# Fitting a two-helix minibinder along a coiled-coil protein

The surface this binder covers is a long helical stripe of leucine, isoleucine, valine and phenylalanine, bordered by charged and polar side chains. It belongs to a t-SNARE coiled-coil homology domain-containing protein from Bacillaceae. The 94-residue minibinder lays two helices, joined by a loop, along the stripe.

Target sequence: MIKTDNEHLLKIILERFDKVDLQFDEVLSRLGQIEKSQQKDVKDTLYLISKKVDGIKYDVDYSSEKTGKHDTKINSLEKRIQS

Starting binder: SLEAMYERLERYEEMWEALAEGAEARKEALEELKADFIRLVDLIKDEEDAEELRAYVKAPSKAIYEMIMEAMAQIDNVAEEVEEILELVEEEAA

The predicted pose of the binder on its target:
Amino acid sequence: MIKTDNEHLLKIILERFDKVDLQFDEVLSRLGQIEKSQQKDVKDTLYLISKKVDGIKYDVDYSSEKTGKHDTKINSLEKRIQS
Amino acid sequence: SLEAMYERLERYEEMWEALAEGAEARKEALEELKADFIRLVDLIKDEEDAEELRAYVKAPSKAIYEMIMEAMAQIDNVAEEVEEILELVEEEAA
Repeated sequence: MIKTDNEHLLKIILERFDKVDLQFDEVLSRLGQIEKSQQKDVKDTLYLISKKVDGIKYDVDYSSEKTGKHDTKINSLEKRIQS
Repeated sequence: SLEAMYERLERYEEMWEALAEGAEARKEALEELKADFIRLVDLIKDEEDAEELRAYVKAPSKAIYEMIMEAMAQIDNVAEEVEEILELVEEEAA
């Protein structure tokens, strides 16, 4: 009765601890998946944008090709977007 | 042991706070990233290309945003579970 109640309560506490451990691991895994998805999205999106900007840049760069501004801007944008 | 239970609960609280801070930081980074991509797309002269990429930027950002919000909701559920365990531990201690 009283001993059985204490043993039951202790068992419930230990089972809940195990559940919380699994939930923490699941949340950590979710955050890791979010980070990977975000990194992939940044890479893919920047590639698509750079193709369209490069098309415009080729027209402009043909007239100002000796300035070197092109490489500086691309490197700066990639560093700003990385997390 | 009761001391071991309290130490485990303290560790859970530290982990929960770290997870919540991480999820919030991801939410803020997503907002900044979306704004940065829109500024880049605005440099594209071909309006059809620009609109296509704006739609692309918004769709991926929305999906990731929803994943973050789901993770934050799960973190809230864990916080409630930890509080319930604390009540049980205090009942055992009484």

Structures and outcomes here are computed, not measured, with each change judged by how a structure prediction model scores the interface. Every variant is compared with the parent sequence, the best design up to that point.

## The second helix and the loop

What do M67H and L88V do together? Predicted affinity falls sharply. In the parent sequence, binder Met67 rests against target Ile34, and binder Leu88 against target Leu9 and Ile13. A more polar histidine and a shorter valine may cover these hydrophobic spots less well, but the variant cannot be placed reliably, so its contacts are unknown.

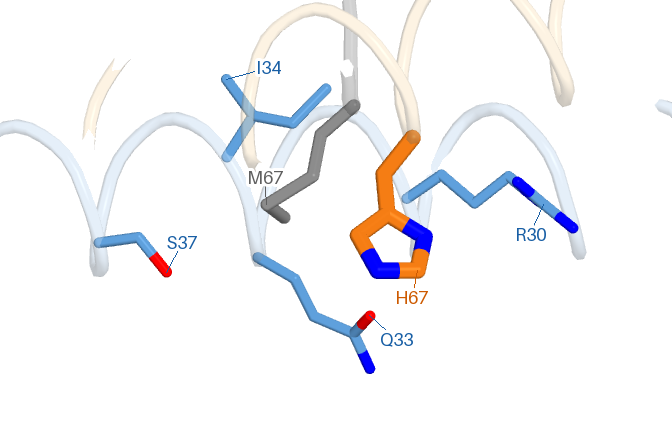
M67H on the parent's pose near target Arg30, Gln33, Ile34 and Ser37, with the old side chain gray, the new one orange and target residues blue. In every panel, a dashed line is a polar contact in that particular model; a bond that most other predictions lack is treated as absent in the text.

How does K45F with Q74H compare? It is inferior by the score. Binder Lys45 originally meets target Ile56, while binder Gln74 hydrogen-bonds to target Glu26 and Arg30. Both flexible side chains become rings, but without a dependable model of the complex, neither can be singled out.

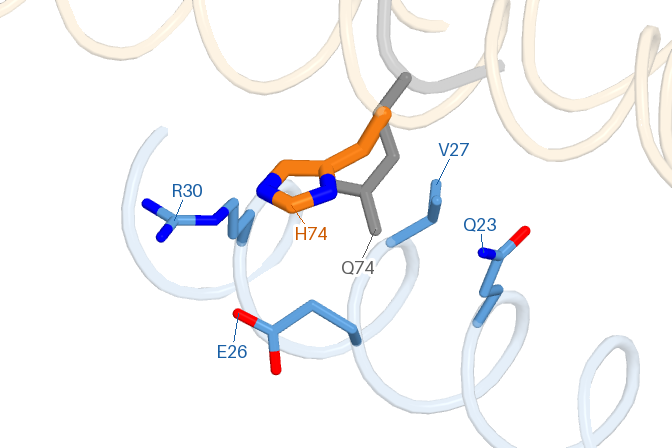
Q74H beside target Gln23, Glu26, Val27 and Arg30.

## Along the hydrophobic stripe

What happens with L30N alone? Predicted affinity rises greatly, and this variant becomes the parent sequence. Leucine and asparagine both only graze target Gln38, so the contacts do not explain the gain. A small polar amide may simply suit this edge of the interface better.

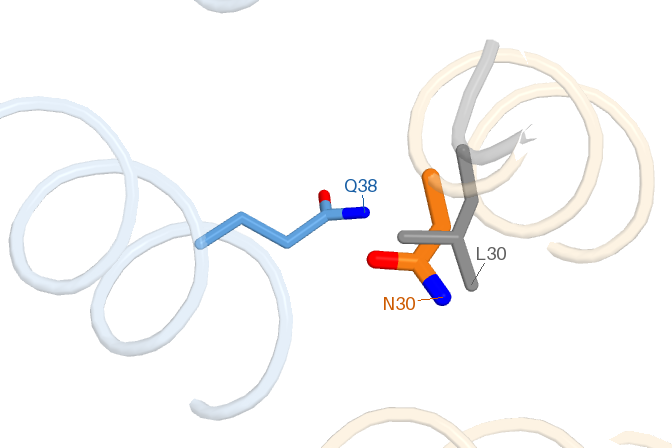
L30N near target Gln38, with the old binder laid onto the new pose.

Where does M15L with V78S rank? It is far inferior by the score, and its placement is uncertain. Binder Met15 and Val78 flank target Phe24 in the parent sequence, also touching target Ile81 and Gln23, respectively. Reshaping one and making the other small and polar plausibly disturbs the cover around the ring.

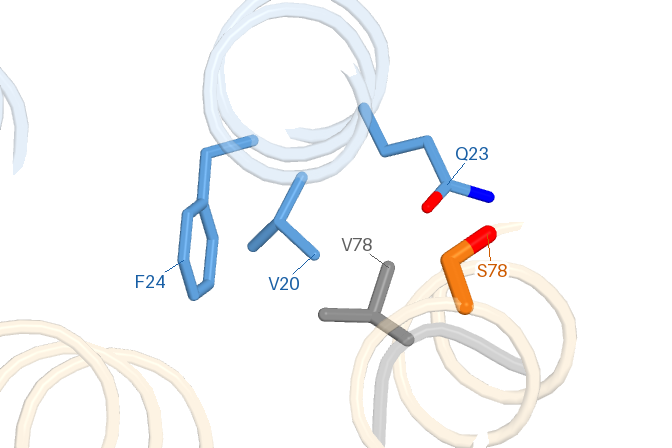
V78S on the parent's pose, with target Val20, Gln23 and Phe24.

What if two alanines change, through A18G and A25L? The pair is expected to reduce affinity substantially. Binder Ala18 sits against target Leu77, and binder Ala25 brushes target His70. Glycine could loosen the helix and leucine could crowd its neighbors, though no trustworthy bound arrangement emerges to test either idea.

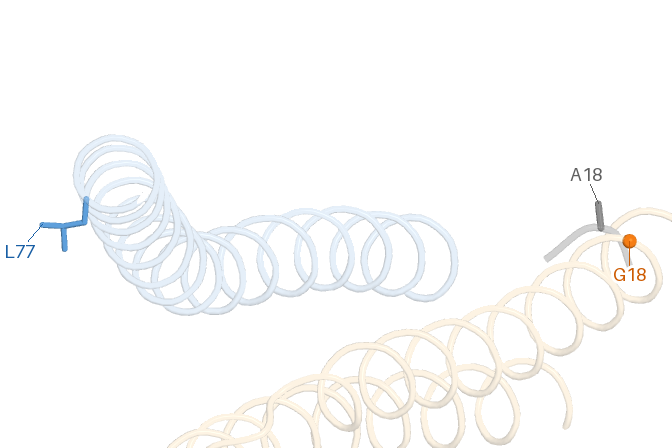
A18G next to target Leu77.

Does adding a charge with A29K matter? Predicted affinity stays about level, and the substitution is not kept. Like alanine, lysine only skims target Gln38 and His70, forming no salt bridge. Binder Arg26 stops nestling against target Glu35, with little apparent cost.

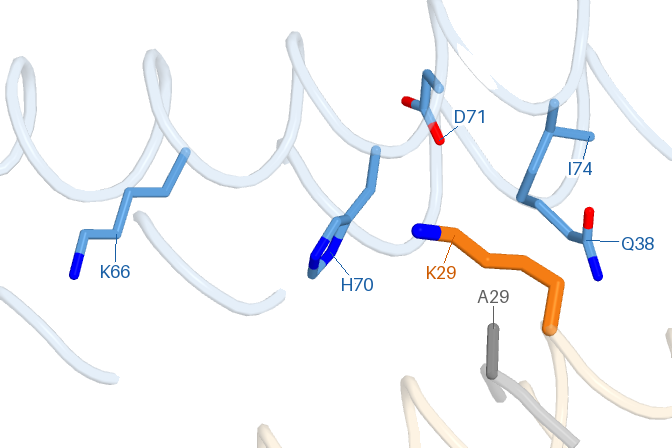
A29K among target Gln38, Lys66, His70, Asp71 and Ile74.

How do A23I and I85N fare? Predicted affinity drops steeply, leaving the binder's position unresolved. Binder Ala23 hardly reaches target Leu31, whereas binder Ile85 lies against target Arg16, Phe17 and Val20. Putting an amide into that largely nonpolar patch is a likely cost, although the added bulk at binder position 23 may contribute.

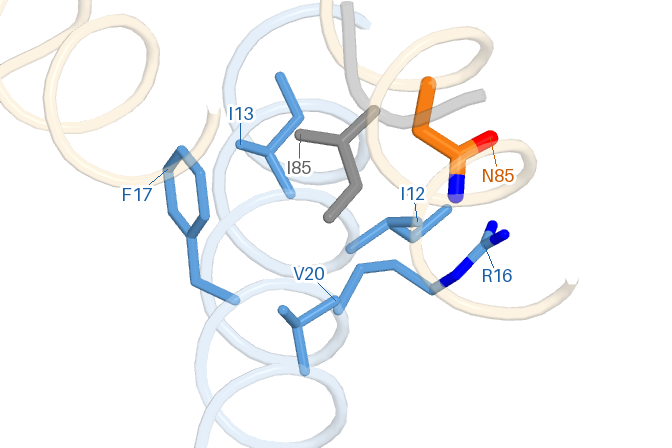
I85N on the parent's pose, near target Ile13, Arg16, Phe17 and Val20.

What about M5L, one hydrophobic residue for another? The variant is far inferior by the score. Binder Met5 spans target Leu10, Ile13 and Phe17, while leucine keeps the latter two but loses Leu10. Methionine's longer, unbranched chain probably provides reach that leucine lacks.

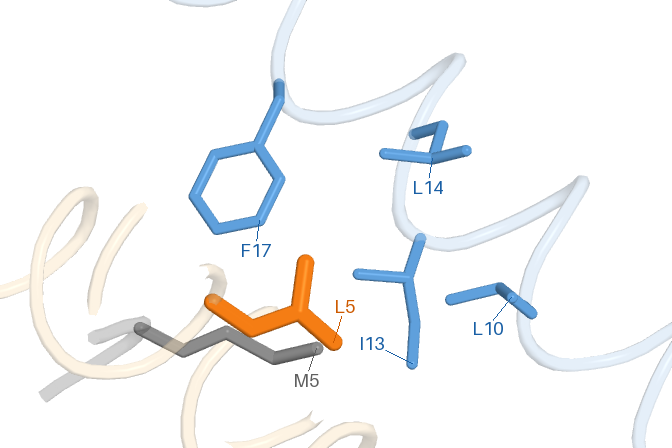
M5L with target Leu10, Ile13, Leu14 and Phe17.

## The middle of the interface and its two ends

What follows from G22R and M67E? They are expected to enhance affinity, and both enter the parent sequence. Binder Gly22 has no consistent partner, but arginine lies along target Leu31 and forms a salt bridge with target Glu35, using both its hydrocarbon stem and its charged tip. Binder Glu67 keeps methionine's contact with target Ile34 but loses target Gln33. Binder Leu19 and Leu33 also pick up target Leu31 and Gln38, respectively. Arginine looks the likelier contributor, though it is not tested alone.

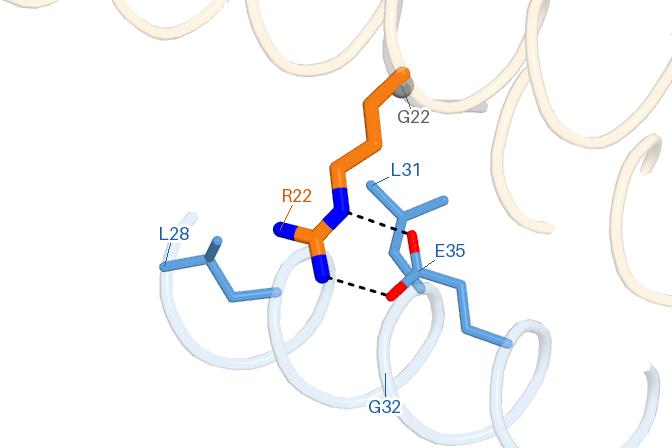
G22R beside target Leu28, Leu31, Gly32 and Glu35.

How does the design respond to L9W with E92N? Predicted affinity falls a long way. Tryptophan retains leucine's contact with target Phe17, and asparagine trades glutamate's faint contacts for a hydrogen bond to target Asn6. Elsewhere, binder Val78 shifts from target Phe24 to Val20, while binder Leu19 and Pro60 lose target Leu31 and Asp41, respectively. The bulky indole may nudge the helices out of place.

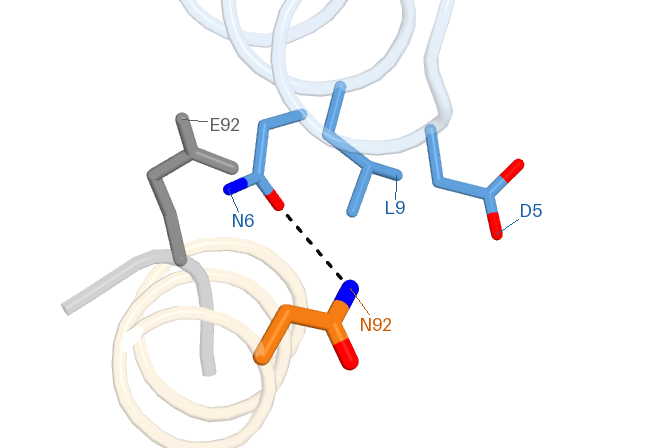
E92N near target Asp5, Asn6 and Leu9, with the old binder on the new pose.

What is the effect of F37I and Q74N? They are expected to reduce affinity greatly. Binder Phe37 covers target Val42, Thr45 and Leu46, of which isoleucine retains only Thr45. Asparagine, a carbon shorter than glutamine, loses the hydrogen bonds to target Glu26 and Arg30. Binder Val41 and Ile44 also let go of target Ile49 and Lys52, suggesting that the loop end loosens.

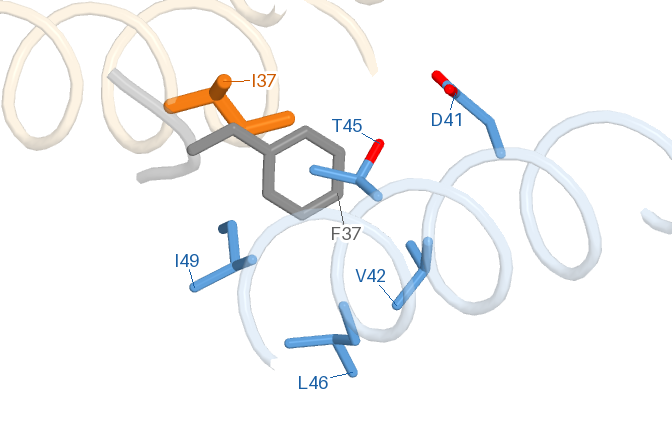
F37I facing target Asp41, Val42, Thr45, Leu46 and Ile49.

Does reversing a charge with R39E make a difference? The variant is about equal by the score, so the parent sequence stands. Neither side chain engages the target consistently, which probably explains the indifference.

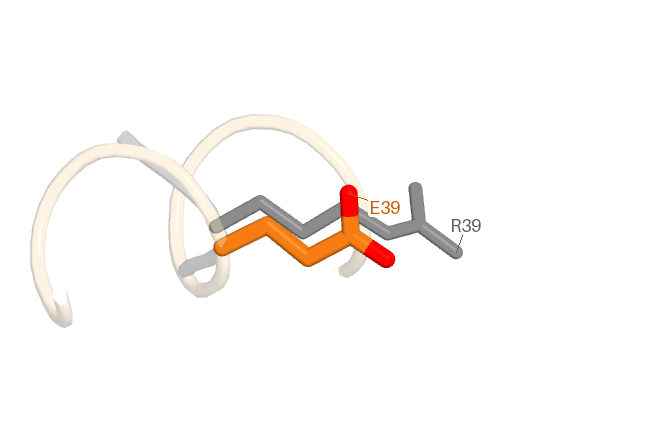
R39E, with the old binder on the new pose and no target residue close enough to draw.

What comes of Q74A with E92L? Predicted affinity rises, and both substitutions carry forward. Binder Leu92 settles against target Asn6, Leu9 and Ile13, which glutamate only brushes. Alanine gives up the hydrogen bonds to target Glu26 and Arg30. Binder Leu19 also loses target Leu28, and binder Arg26 its salt bridge to target Glu35. The new hydrophobic cover may outweigh these losses, and glutamine's hydrogen bonds appear dispensable in this combination.

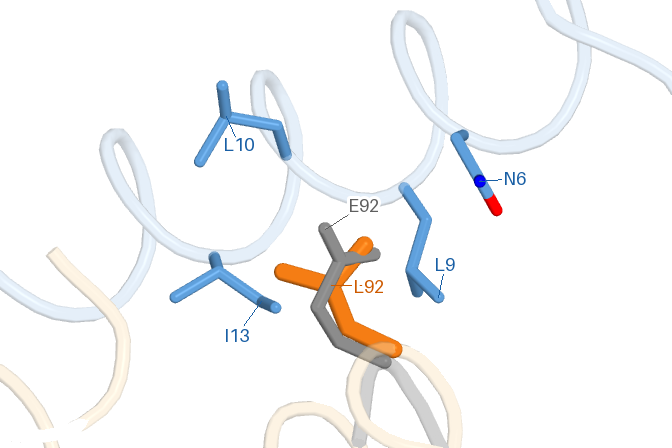
E92L with target Asn6, Leu9, Leu10 and Ile13, the old binder laid onto the new pose.

## Around the aromatic contacts

Where do L9M and E70W leave the design? The variant is inferior by the score. Methionine maintains leucine's contact with target Phe17, but tryptophan exchanges a salt bridge to target Arg30 for a glancing touch. Losing that charge pair is a plausible cause, even though binder Leu19 regains target Leu28.

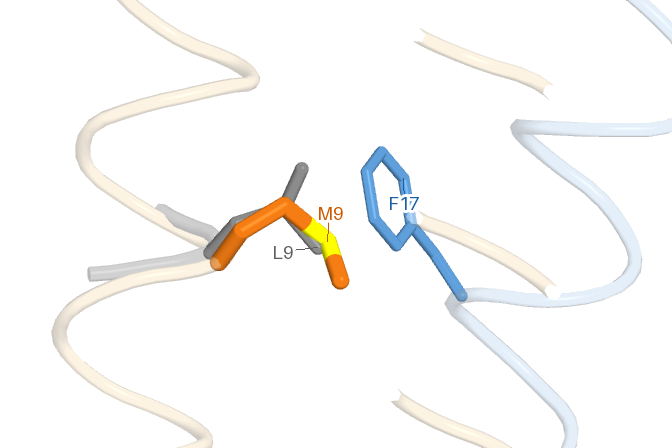
L9M beside target Phe17.

And Y56H combined with V78L? Predicted affinity is essentially unchanged, and neither is retained. Leucine adds target Val27 to valine's contacts with target Gln23 and Phe24, while histidine holds target Leu48 but loses tyrosine's reach to target Thr45. Binder Ala71 and Glu81 also lose some packing, so gains and losses may cancel.

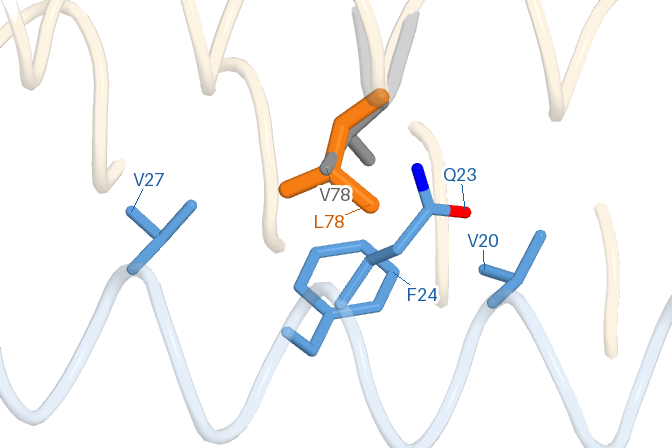
V78L among target Val20, Gln23, Phe24 and Val27, with the old binder on the new pose.

What do F37L and E67P bring? They are expected to reduce affinity. Leucine keeps target Thr45 and Leu46 but swaps target Val42 for Ile49. Proline still touches target Ile34, yet it cannot donate a backbone hydrogen bond and may strain the second helix. Binder Pro60 loses target Asp41 and binder Ile85 loses target Val20, though either substitution could be responsible.

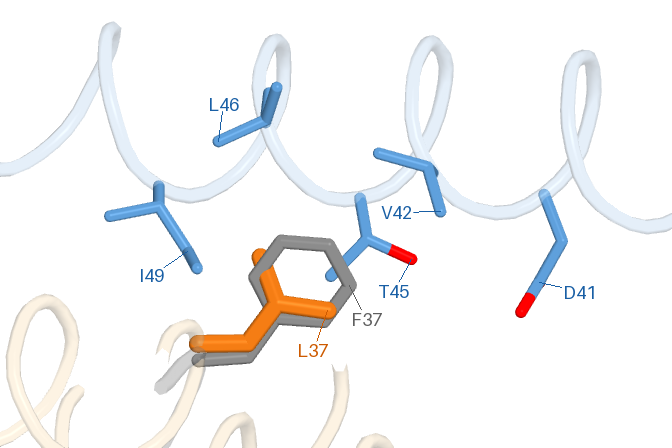
F37L facing target Asp41, Val42, Thr45, Leu46 and Ile49.

## The interface as a whole

The top-ranked design carries G22R, L30N, M67E, Q74A and E92L, and is far superior to the starting binder by the score.

Its sequence: SLEAMYERLERYEEMWEALAERAEARKEANEELKADFIRLVDLIKDEEDAEELRAYVKAPSKAIYEEIMEAMAAIDNVAEEVEEILELVEELAA

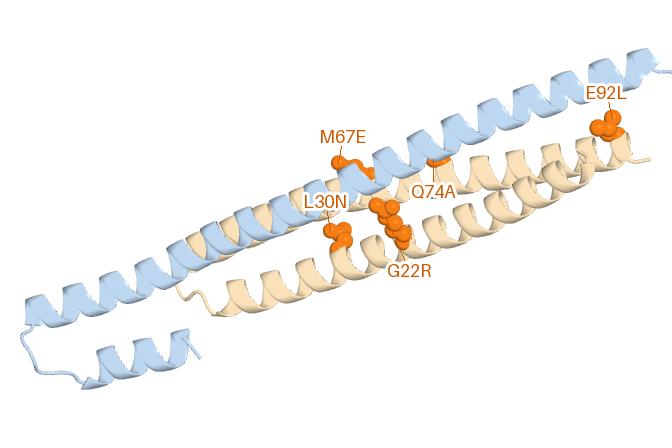
The whole complex, with the target pale blue, the binder pale orange and side chains that differ from the start as orange spheres.

The predictions favor hydrophobic cover along the whole stripe. Binder Leu88 and Leu92 cover target Leu9 and Ile13, while binder Met5, Leu9, Tyr12 and Ile85 surround target Phe17. Binder Met15, Trp16, Leu19 and Val78 enclose target Phe24, and binder Phe37 spans target Val42, Thr45 and Leu46. Methionine is preferred over leucine at binder position 5. Paired substitutions suggest, less firmly, an aromatic ring at 37 and nonpolar side chains at 78, 85 and 92.

Along the borders, the predictions favor asparagine over leucine at binder position 30, together with complementary charges: binder Arg22 opposite target Glu35, and binder Glu70 opposite target Arg30. Binder position 74 can be as small as alanine, while 29 and 39 tolerate the charge changes tried. On the evidence of paired substitutions, the things to avoid are small polar residues on the hydrophobic stripe, tryptophan at binder positions 9 and 70, and new glycines or prolines within the helices.